# Minibinder mutations at an arginine-centred site on a resolvase HTH domain-containing protein

A helical arginine, approached by side chains from two binder helices, was the most distinctive residue of this site. It belonged to a resolvase helix-turn-helix (HTH) domain-containing protein from Rhodanobacteraceae, possibly represented here by a single domain. All structures and binding effects were predicted computationally, not measured.

Target sequence: MPVDGWERYKDLDHETQRQVKGIVKGRIRGGDFPSISETVGLSAHHVSHYIHILRIPTTNAFRMRRLAKLYCQGLSAPEVAQRMGLTVRAVNVLRGHLRLPPFPRQKHRMKLSVPGHPGLTVRQVAEKLGVSRQTVYNRIPAAQRSIETTP

Starting minibinder, 69 residues: EELSEEEEEEMKQFLSFNYKKNPKKFEKYLKKKDPELFKKFMKGGGSLSAEEKAALLTKYPGIIDFLKQ

The two are predicted to dock like this:
């Protein structure tokens, strides 16, 4: 019967388990073999050995799984990028590899504040004043308006 | 070095199952655990929604290459 990598890991002594956790952390963070070797105190040959016998995933496998989890939470691409420590461009490349639809647009984390009308949305103020939303939007300071278009 | 609780769970899930190593064992397991998802998976995955692909990768991370199709 094939022995899974978790069972093999649990059969290792404590020092080796600690080193394997270091390899996993390096793969999650995108480290190359030399940097992982230095961090865990193993030769590149030993690092490669444990990766193979335990089937330790690639950095991209960890990233794609993490992206899929965050996609299920309804986060925008900038929010996912922030949580993963990646650029928005890199997040969208990973999304494309998985053939997932575009992320939802970022919801405003703070309401746009219309001067003189605290607690009301742009739509509500436009209805109250009998004017277009664009007229109301033009009353919002330019710096606040540009937040919607920043990645 | 130290892994977070989330990282340790992720490591356990990845090390515990690998579709590429034993696809027939995975198919049997999936059929038992989630028959509706199994049907969609066996039809080549083309009928999977984006949400179904994301959920499948969360539960069965080793099938990542199959879902790229």
């Amino acid at each position: 019967m094939p022995v899974d990598g978790w069972e093999r890991y649990k059969d290792l002594d404590h020092e080796t388990q600690r080193q394997v956790k270091g390899i996993v952390k390096g793969r999650i963070r995108g480290g190359d073999f030399p940097s992982i070797s230095e961090t865990v105190g193993l030769s590149a040959h030993h690092v490669s050995h444990y990766i193979h016998i335990l089937r330790i995933p690639t950095t991209n496998a960890f990233r794609m799984r993490r992206l899929a989890k965050l996609y299920c939470q309804g986060l925008s691409a900038p929010e996912v990028a922030q949580r993963m420590g990646l650029t928005v461009r890199a997040v969208n490349v990973l999304r494309g590899h998985l053939r997932l639809p575009p992320f939802p647009r970022q919801k405003h984390r703070m309401k746009l504040s219309v001067p003189g009308h605290p607690g009301l949305t742009v739509r509500q103020v436009a209805e109250k004043l009998g004017v277009s939303r664009q007229t109301v939007y033009n009353r919002i300071p330019a710096a606040q308006r540009s937040i919607e278009t920043t990645p | 070095e130290e892994l977070s609780e989330e990282e340790e769970e992720e490591m356990k899930q990845f090390l515990s199952f690998n579709y590429k190593k034993n696809p027939k064992k995975f198919e049997k397991y999936l059929k038992k655990k989630d028959p509706e998802l199994f049907k969609k998976f066996m039809k080549g995955g083309g009928s999977l929604s984006a949400e179904e692909k994301a959920a499948l990768l969360t539960k069965y991370p080793g099938i990542i290459d199959f879902l790229k199709q």

All mutations were in the binder, and each design was compared with the current lead, initially the starting sequence.

## Design 1: Leu3→Ala/Ser16→Asp/Ile64→Ala/Lys68→Leu

When these four mutations were made, predicted binding fell sharply. No reliable complex was obtained. Binder Leu3 had rested on target Lys21, Val24 and Lys25, and binder Ile64 on target Ala61, Met64 and Leu98, so the alanines plausibly removed nonpolar surface at both ends of the interface. Binder Lys68 had touched target Met64, while Ser16 was marginal. No mutation could be blamed individually.

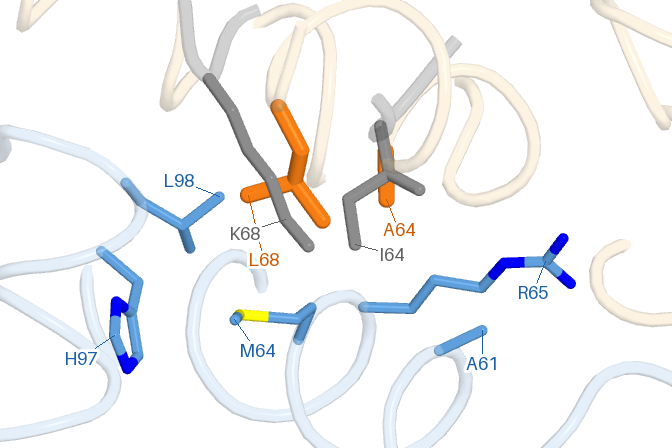
Lys68→Leu and Ile64→Ala near target Ala61, Met64, Arg65, His97 and Leu98, with old side chains gray, new ones orange and target residues blue. Here and below, any dashes link polar atoms that lie close in one sampled model; the text counts only contacts that most of the models share.

## Design 2: Phe14→His

In the Phe14→His variant, the predicted interaction was weakened. The phenylalanine, in helix 1, had lain against target Pro57, Ala61, Phe62 and Arg65. The variant could not be placed with confidence, but a smaller, more polar ring probably suited this largely hydrophobic patch less well.

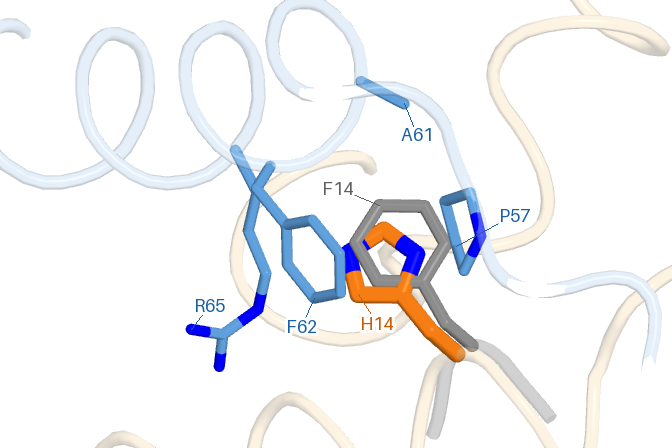
Phe14→His beside target Pro57, Ala61, Phe62 and Arg65.

## Design 3: Glu7→Lys/Lys12→Arg/Ala50→Ile/Leu57→Tyr

Following these mutations, the binder was predicted to bind far more weakly. Its position became uncertain. Binder Glu7 had formed a salt bridge with target Lys25, which a lysine would be expected to repel. Larger side chains also replaced Ala50, against target Tyr71 and Pro101, Leu57, against target Ala68 and Leu98, and Lys12, against target Trp6. Charge reversal and crowding were both possible causes.

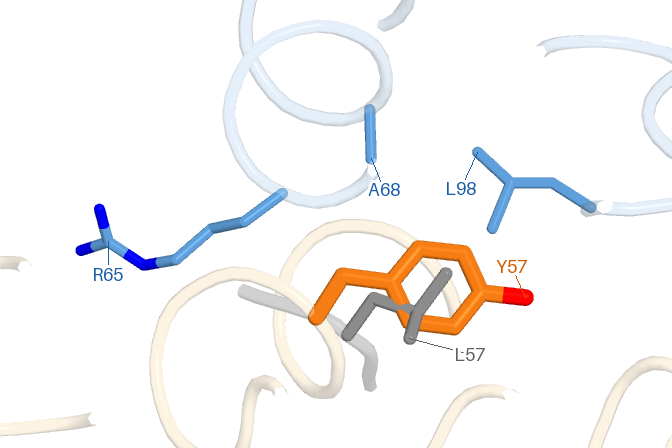
Leu57→Tyr near target Arg65, Ala68 and Leu98.

## Design 4: Leu3→Gln

The Leu3→Gln mutation was predicted to be strongly destabilizing for binding. No dependable binding mode emerged. From the N-terminal loop, the leucine had covered target Val24 and flanking Lys21 and Lys25. Lysine stems are hydrocarbon, so this surface probably needed a nonpolar partner despite its charged tips.

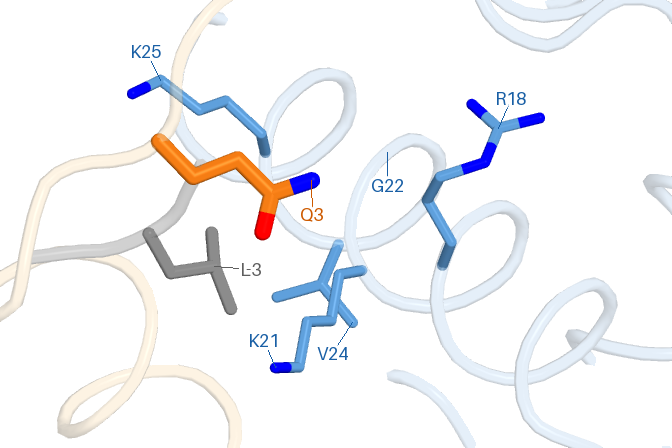
Leu3→Gln, laid onto the earlier design's pose, near target Lys21, Val24 and Lys25.

## Design 5: Lys12→Arg/Phe14→Tyr/Leu15→Phe/Ile64→Val

After these mutations, the binder was predicted to hold the target much more loosely than the current lead did. The modelled arrangement was unreliable. Binder Leu15 had nestled against target Gly5, Trp6 and Ile56, with backbone hydrogen bonds to the first two. Extra bulk there or at binder position 14 may have disturbed a close fit, and valine shortened position 64, but these effects were not separated.

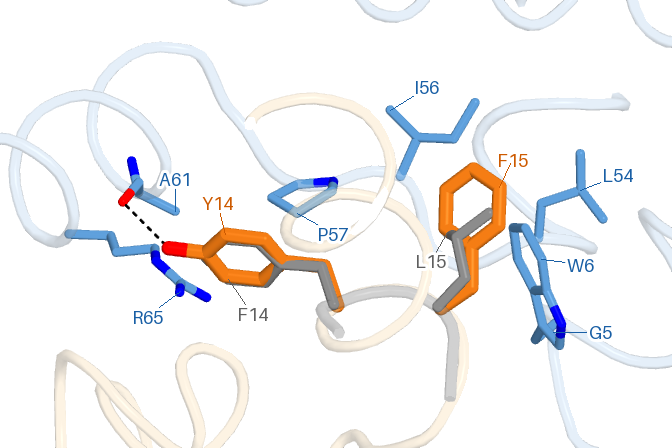
Leu15→Phe and Phe14→Tyr near target Gly5, Trp6, Ile56, Pro57, Ala61 and Arg65.

## Design 6: Leu57→Ile

With Leu57→Ile, predicted binding went up. This helix 4 position met target Ala68 and Leu98 both before and after, so its partners did not explain the gain. The shifted branch may have seated the helix differently, since binder Lys53 gained a hydrogen bond to the backbone of target Leu98. Binder Glu7 and Met11 also gained packing against target Lys25 and Trp6, respectively. This design became the current lead.

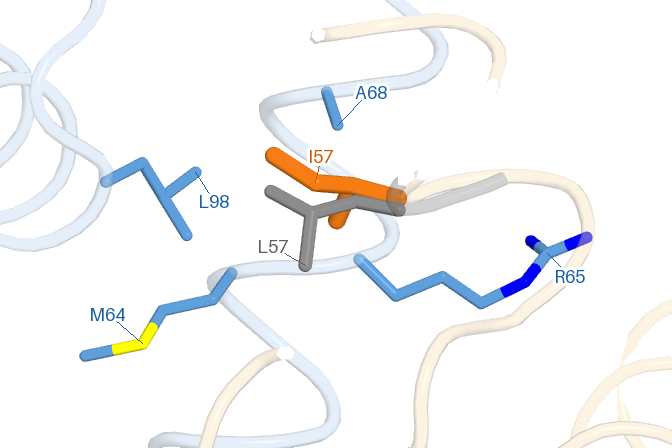
Leu57→Ile near target Met64, Arg65, Ala68 and Leu98.

## Design 7: Lys68→Met

In the Lys68→Met variant, the computed interaction was strengthened. The lysine, in helix 5, had leaned only on target Met64, whereas methionine also reached target His97 and Leu98. A flexible, uncharged chain probably covered this mostly nonpolar surface better. Elsewhere, binder Lys25 formed a salt bridge with target Asp4. The mutation was retained alongside Leu57→Ile.

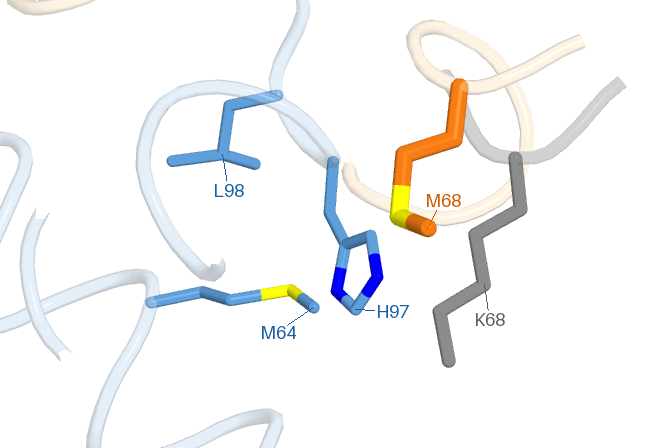
Lys68→Met against target Met64, His97 and Leu98.

## Design 8: Glu7→Asn/Glu8→Asp/Gln13→Ser/Lys21→Leu

Following this set of mutations, modelled binding was much weaker. Binder Asn7 lost the glutamate's contacts with target Lys25 and Ile28, and Ser13 lost the hydrogen bond to target Arg65. Binder Asp8 kept the salt bridge to target Lys21 and touched target Trp6, while binder Leu21 had no stable partner. The binder shifted, and new packing along helix 1 apparently did not offset the lost contacts.

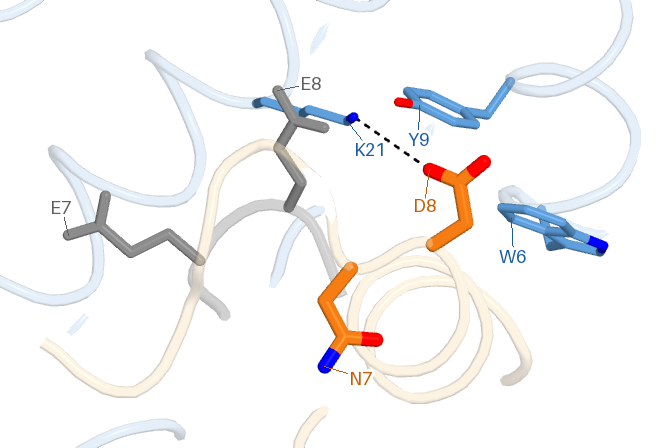
Glu8→Asp and Glu7→Asn, with the old binder laid onto the new pose, near target Trp6, Tyr9 and Lys21.

## Design 9: Phe14→His

In the lead carrying Ile57 and Met68, Phe14→His was predicted to be strongly destabilizing for binding. Histidine kept the phenylalanine's partners, target Pro57, Ala61, Phe62 and Arg65, suggesting that ring chemistry mattered beyond simple contact. Some contacts appeared elsewhere, but binder Leu3 left target Val24 and the salt bridge to target Asp4 disappeared.

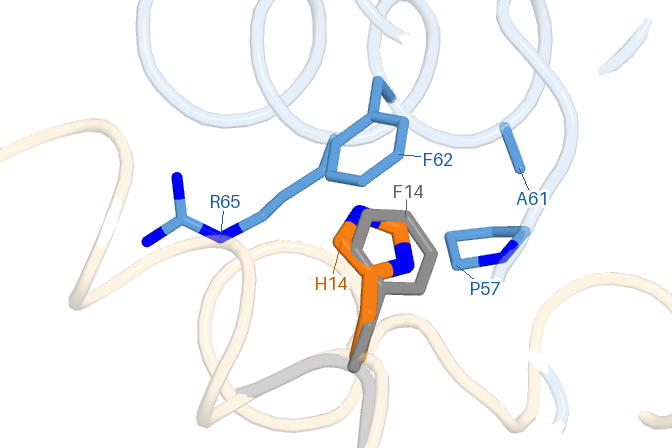
Phe14→His against target Pro57, Ala61, Phe62 and Arg65.

## Design 10: Gln13→Lys

After Gln13→Lys, the binder's predicted hold was looser than that of the current lead. The glutamine, in helix 1, had hydrogen-bonded to target Arg65. Lysine instead brought a positive charge close to that arginine, a likely source of repulsion in this background. Binder Met68 also lost contact with target His97.

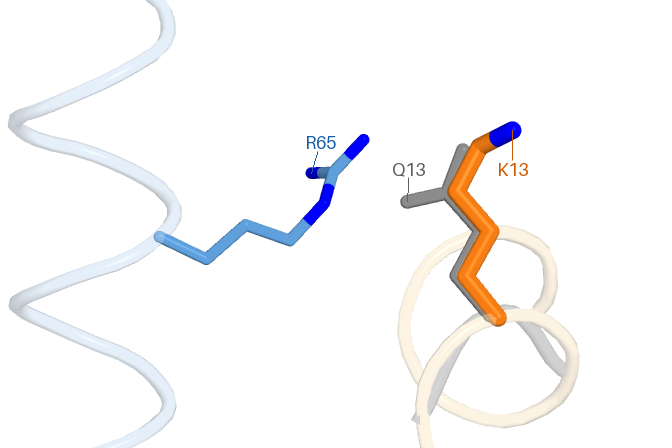
Gln13→Lys beside target Arg65.

## Design 11: Glu1→Gln/Glu10→Ser/Gln13→Lys/Ile64→Met

When these mutations were combined, predicted binding rose. Binder Met64 reached target Met64, Arg65 and Leu98, whereas isoleucine in the current lead had met only the first. Binder Ser10 still lay against target Phe62 and Arg65 but gave up the glutamate's salt bridge to that arginine, which binder Glu9 now supplied. Binder Lys25 gained a salt bridge with target Glu7, and Gln1 remained peripheral.

Binder Lys13 only grazed the arginine here, which may explain why a mutation unfavorable alone was accommodated. The gain could not be assigned to any one mutation, and all four were carried forward.

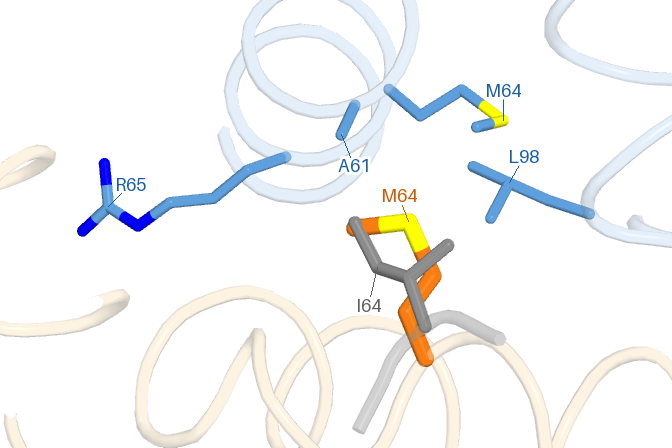
Ile64→Met near target Ala61, Met64, Arg65 and Leu98.

## Design 12: Phe14→His

In the Phe14→His variant of this new lead, the modelled interaction was weakened. The ring again kept its target neighbors, but binder Ser10 lost contact with target Arg65 and the salt bridge to target Glu7 broke. Added packing by binder Met11 and Leu15 apparently did not compensate. Histidine's greater polarity remained a plausible explanation in every background.

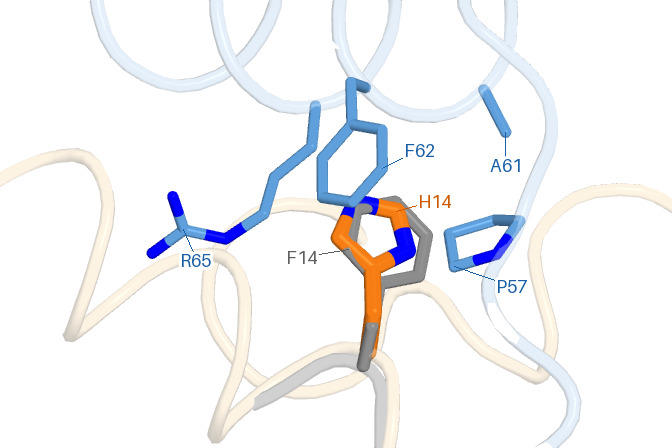
Phe14→His amid target Pro57, Ala61, Phe62 and Arg65.

## Design 13: Glu51→Asn

Following Glu51→Asn, the binder was predicted to bind about as strongly as before. The glutamate, in helix 4, had only brushed target Cys72, and asparagine similarly skimmed target Tyr71 and Cys72. Charge probably mattered little at this edge, and the lead was unchanged.

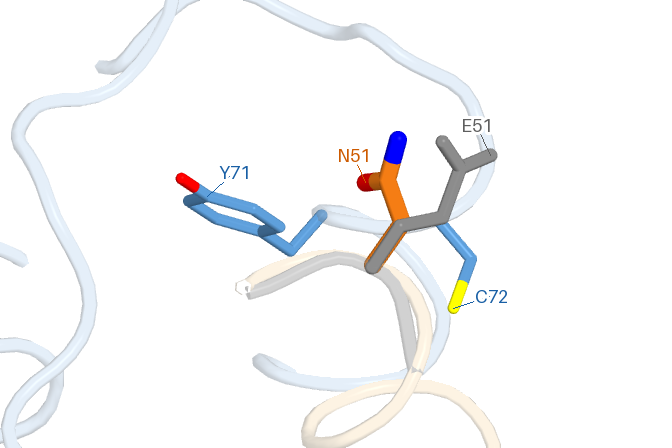
Glu51→Asn near target Tyr71 and Cys72.

## Design 14: Lys12→Arg

The Lys12→Arg mutation was computed to be roughly neutral for binding. Both long, cationic side chains lay against target Trp6, and either could plausibly complement its aromatic ring. The mutation was not adopted, but its neutrality suggested that other changes had driven the losses in designs 3 and 5.

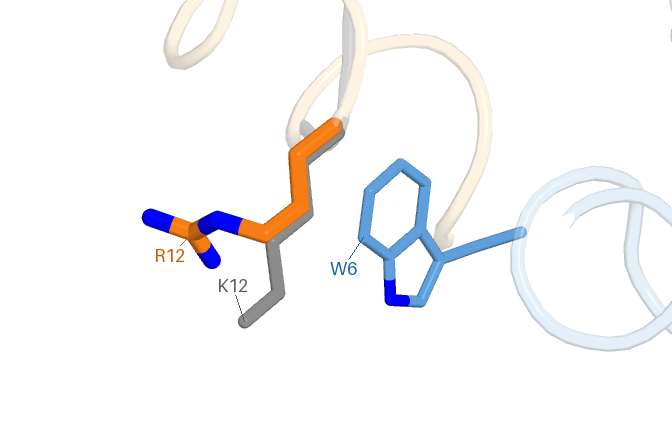
Lys12→Arg against target Trp6.

## Design 15: Glu8→Asp

After Glu8→Asp, the binder was expected to hold the target about as tightly as the current lead did. The shorter acid preserved the salt bridge from helix 1 to target Lys21, suggesting some freedom in side-chain length. Glutamate was kept.

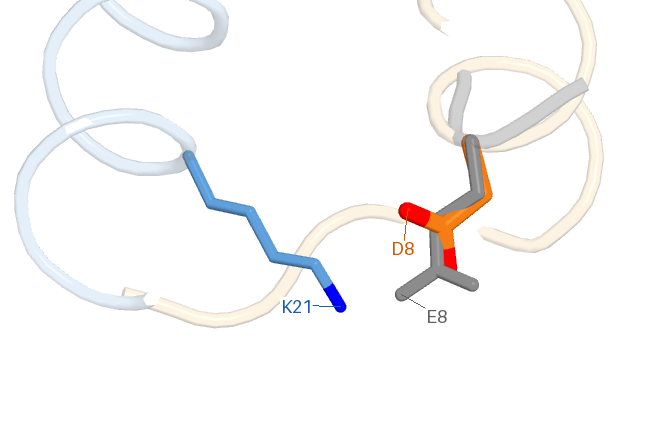
Glu8→Asp beside target Lys21.

## Design 16: Glu7→Gly/Ser16→Tyr/Lys21→Ile/Gln69→Thr

With these mutations, predicted binding dropped steeply. No trustworthy complex was found. Glycine removed the side chain that had paired with target Lys25 and rested on target Ile28, and it may also have loosened helix 1. Binder Ser16, Lys21 and Gln69 had made little or no contact, making Glu7→Gly a likely but unproven cause.

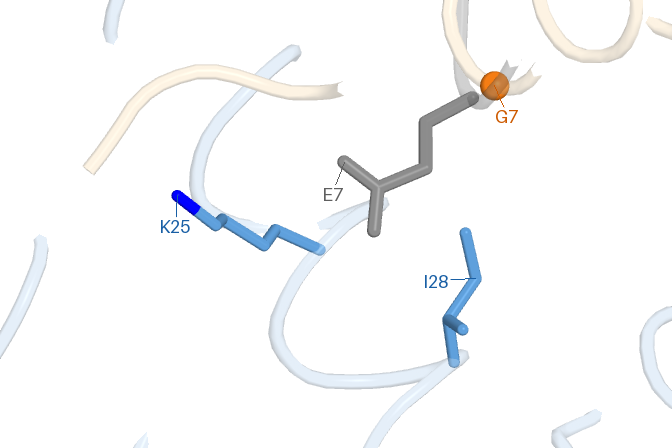
Glu7→Gly near target Lys25 and Ile28.

## Final design and the target's preferences

Design 11 was the best overall, carrying Glu1→Gln/Glu10→Ser/Gln13→Lys/Leu57→Ile/Ile64→Met/Lys68→Met. Its interface was modelled with confidence, and its predicted binding was far better than that of the starting design.

Final sequence: QELSEEEEESMKKFLSFNYKKNPKKFEKYLKKKDPELFKKFMKGGGSLSAEEKAALITKYPGIMDFLMQ

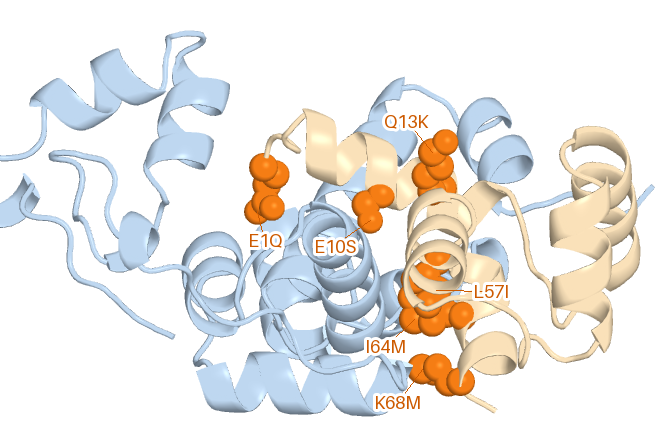
The final complex, with the target pale blue, the binder pale orange and side chains that differ from the start as orange spheres.

The predictions favored nonpolar anchors: binder Leu3 on target Val24 and its neighboring lysines, and binder Phe14 among target Pro57, Ala61, Phe62 and Arg65. Binder Leu15 lay against target Gly5 and Trp6, although it was never mutated alone. Around target Met64, Ala68 and Leu98, they favored isoleucine at binder position 57 and methionine at 68, with methionine at 64 supported only in combination.

Acids at binder positions 7, 8 and 9 complemented target Lys25, Lys21 and Arg65, respectively. Every design replacing binder Glu7 fared much worse, though always with other mutations present. Aspartate at binder position 8, arginine at 12 and asparagine at 51 were tolerated. The clearest changes to avoid, according to the predictions, were glutamine at binder position 3, histidine at 14 and a positive charge held close to target Arg65.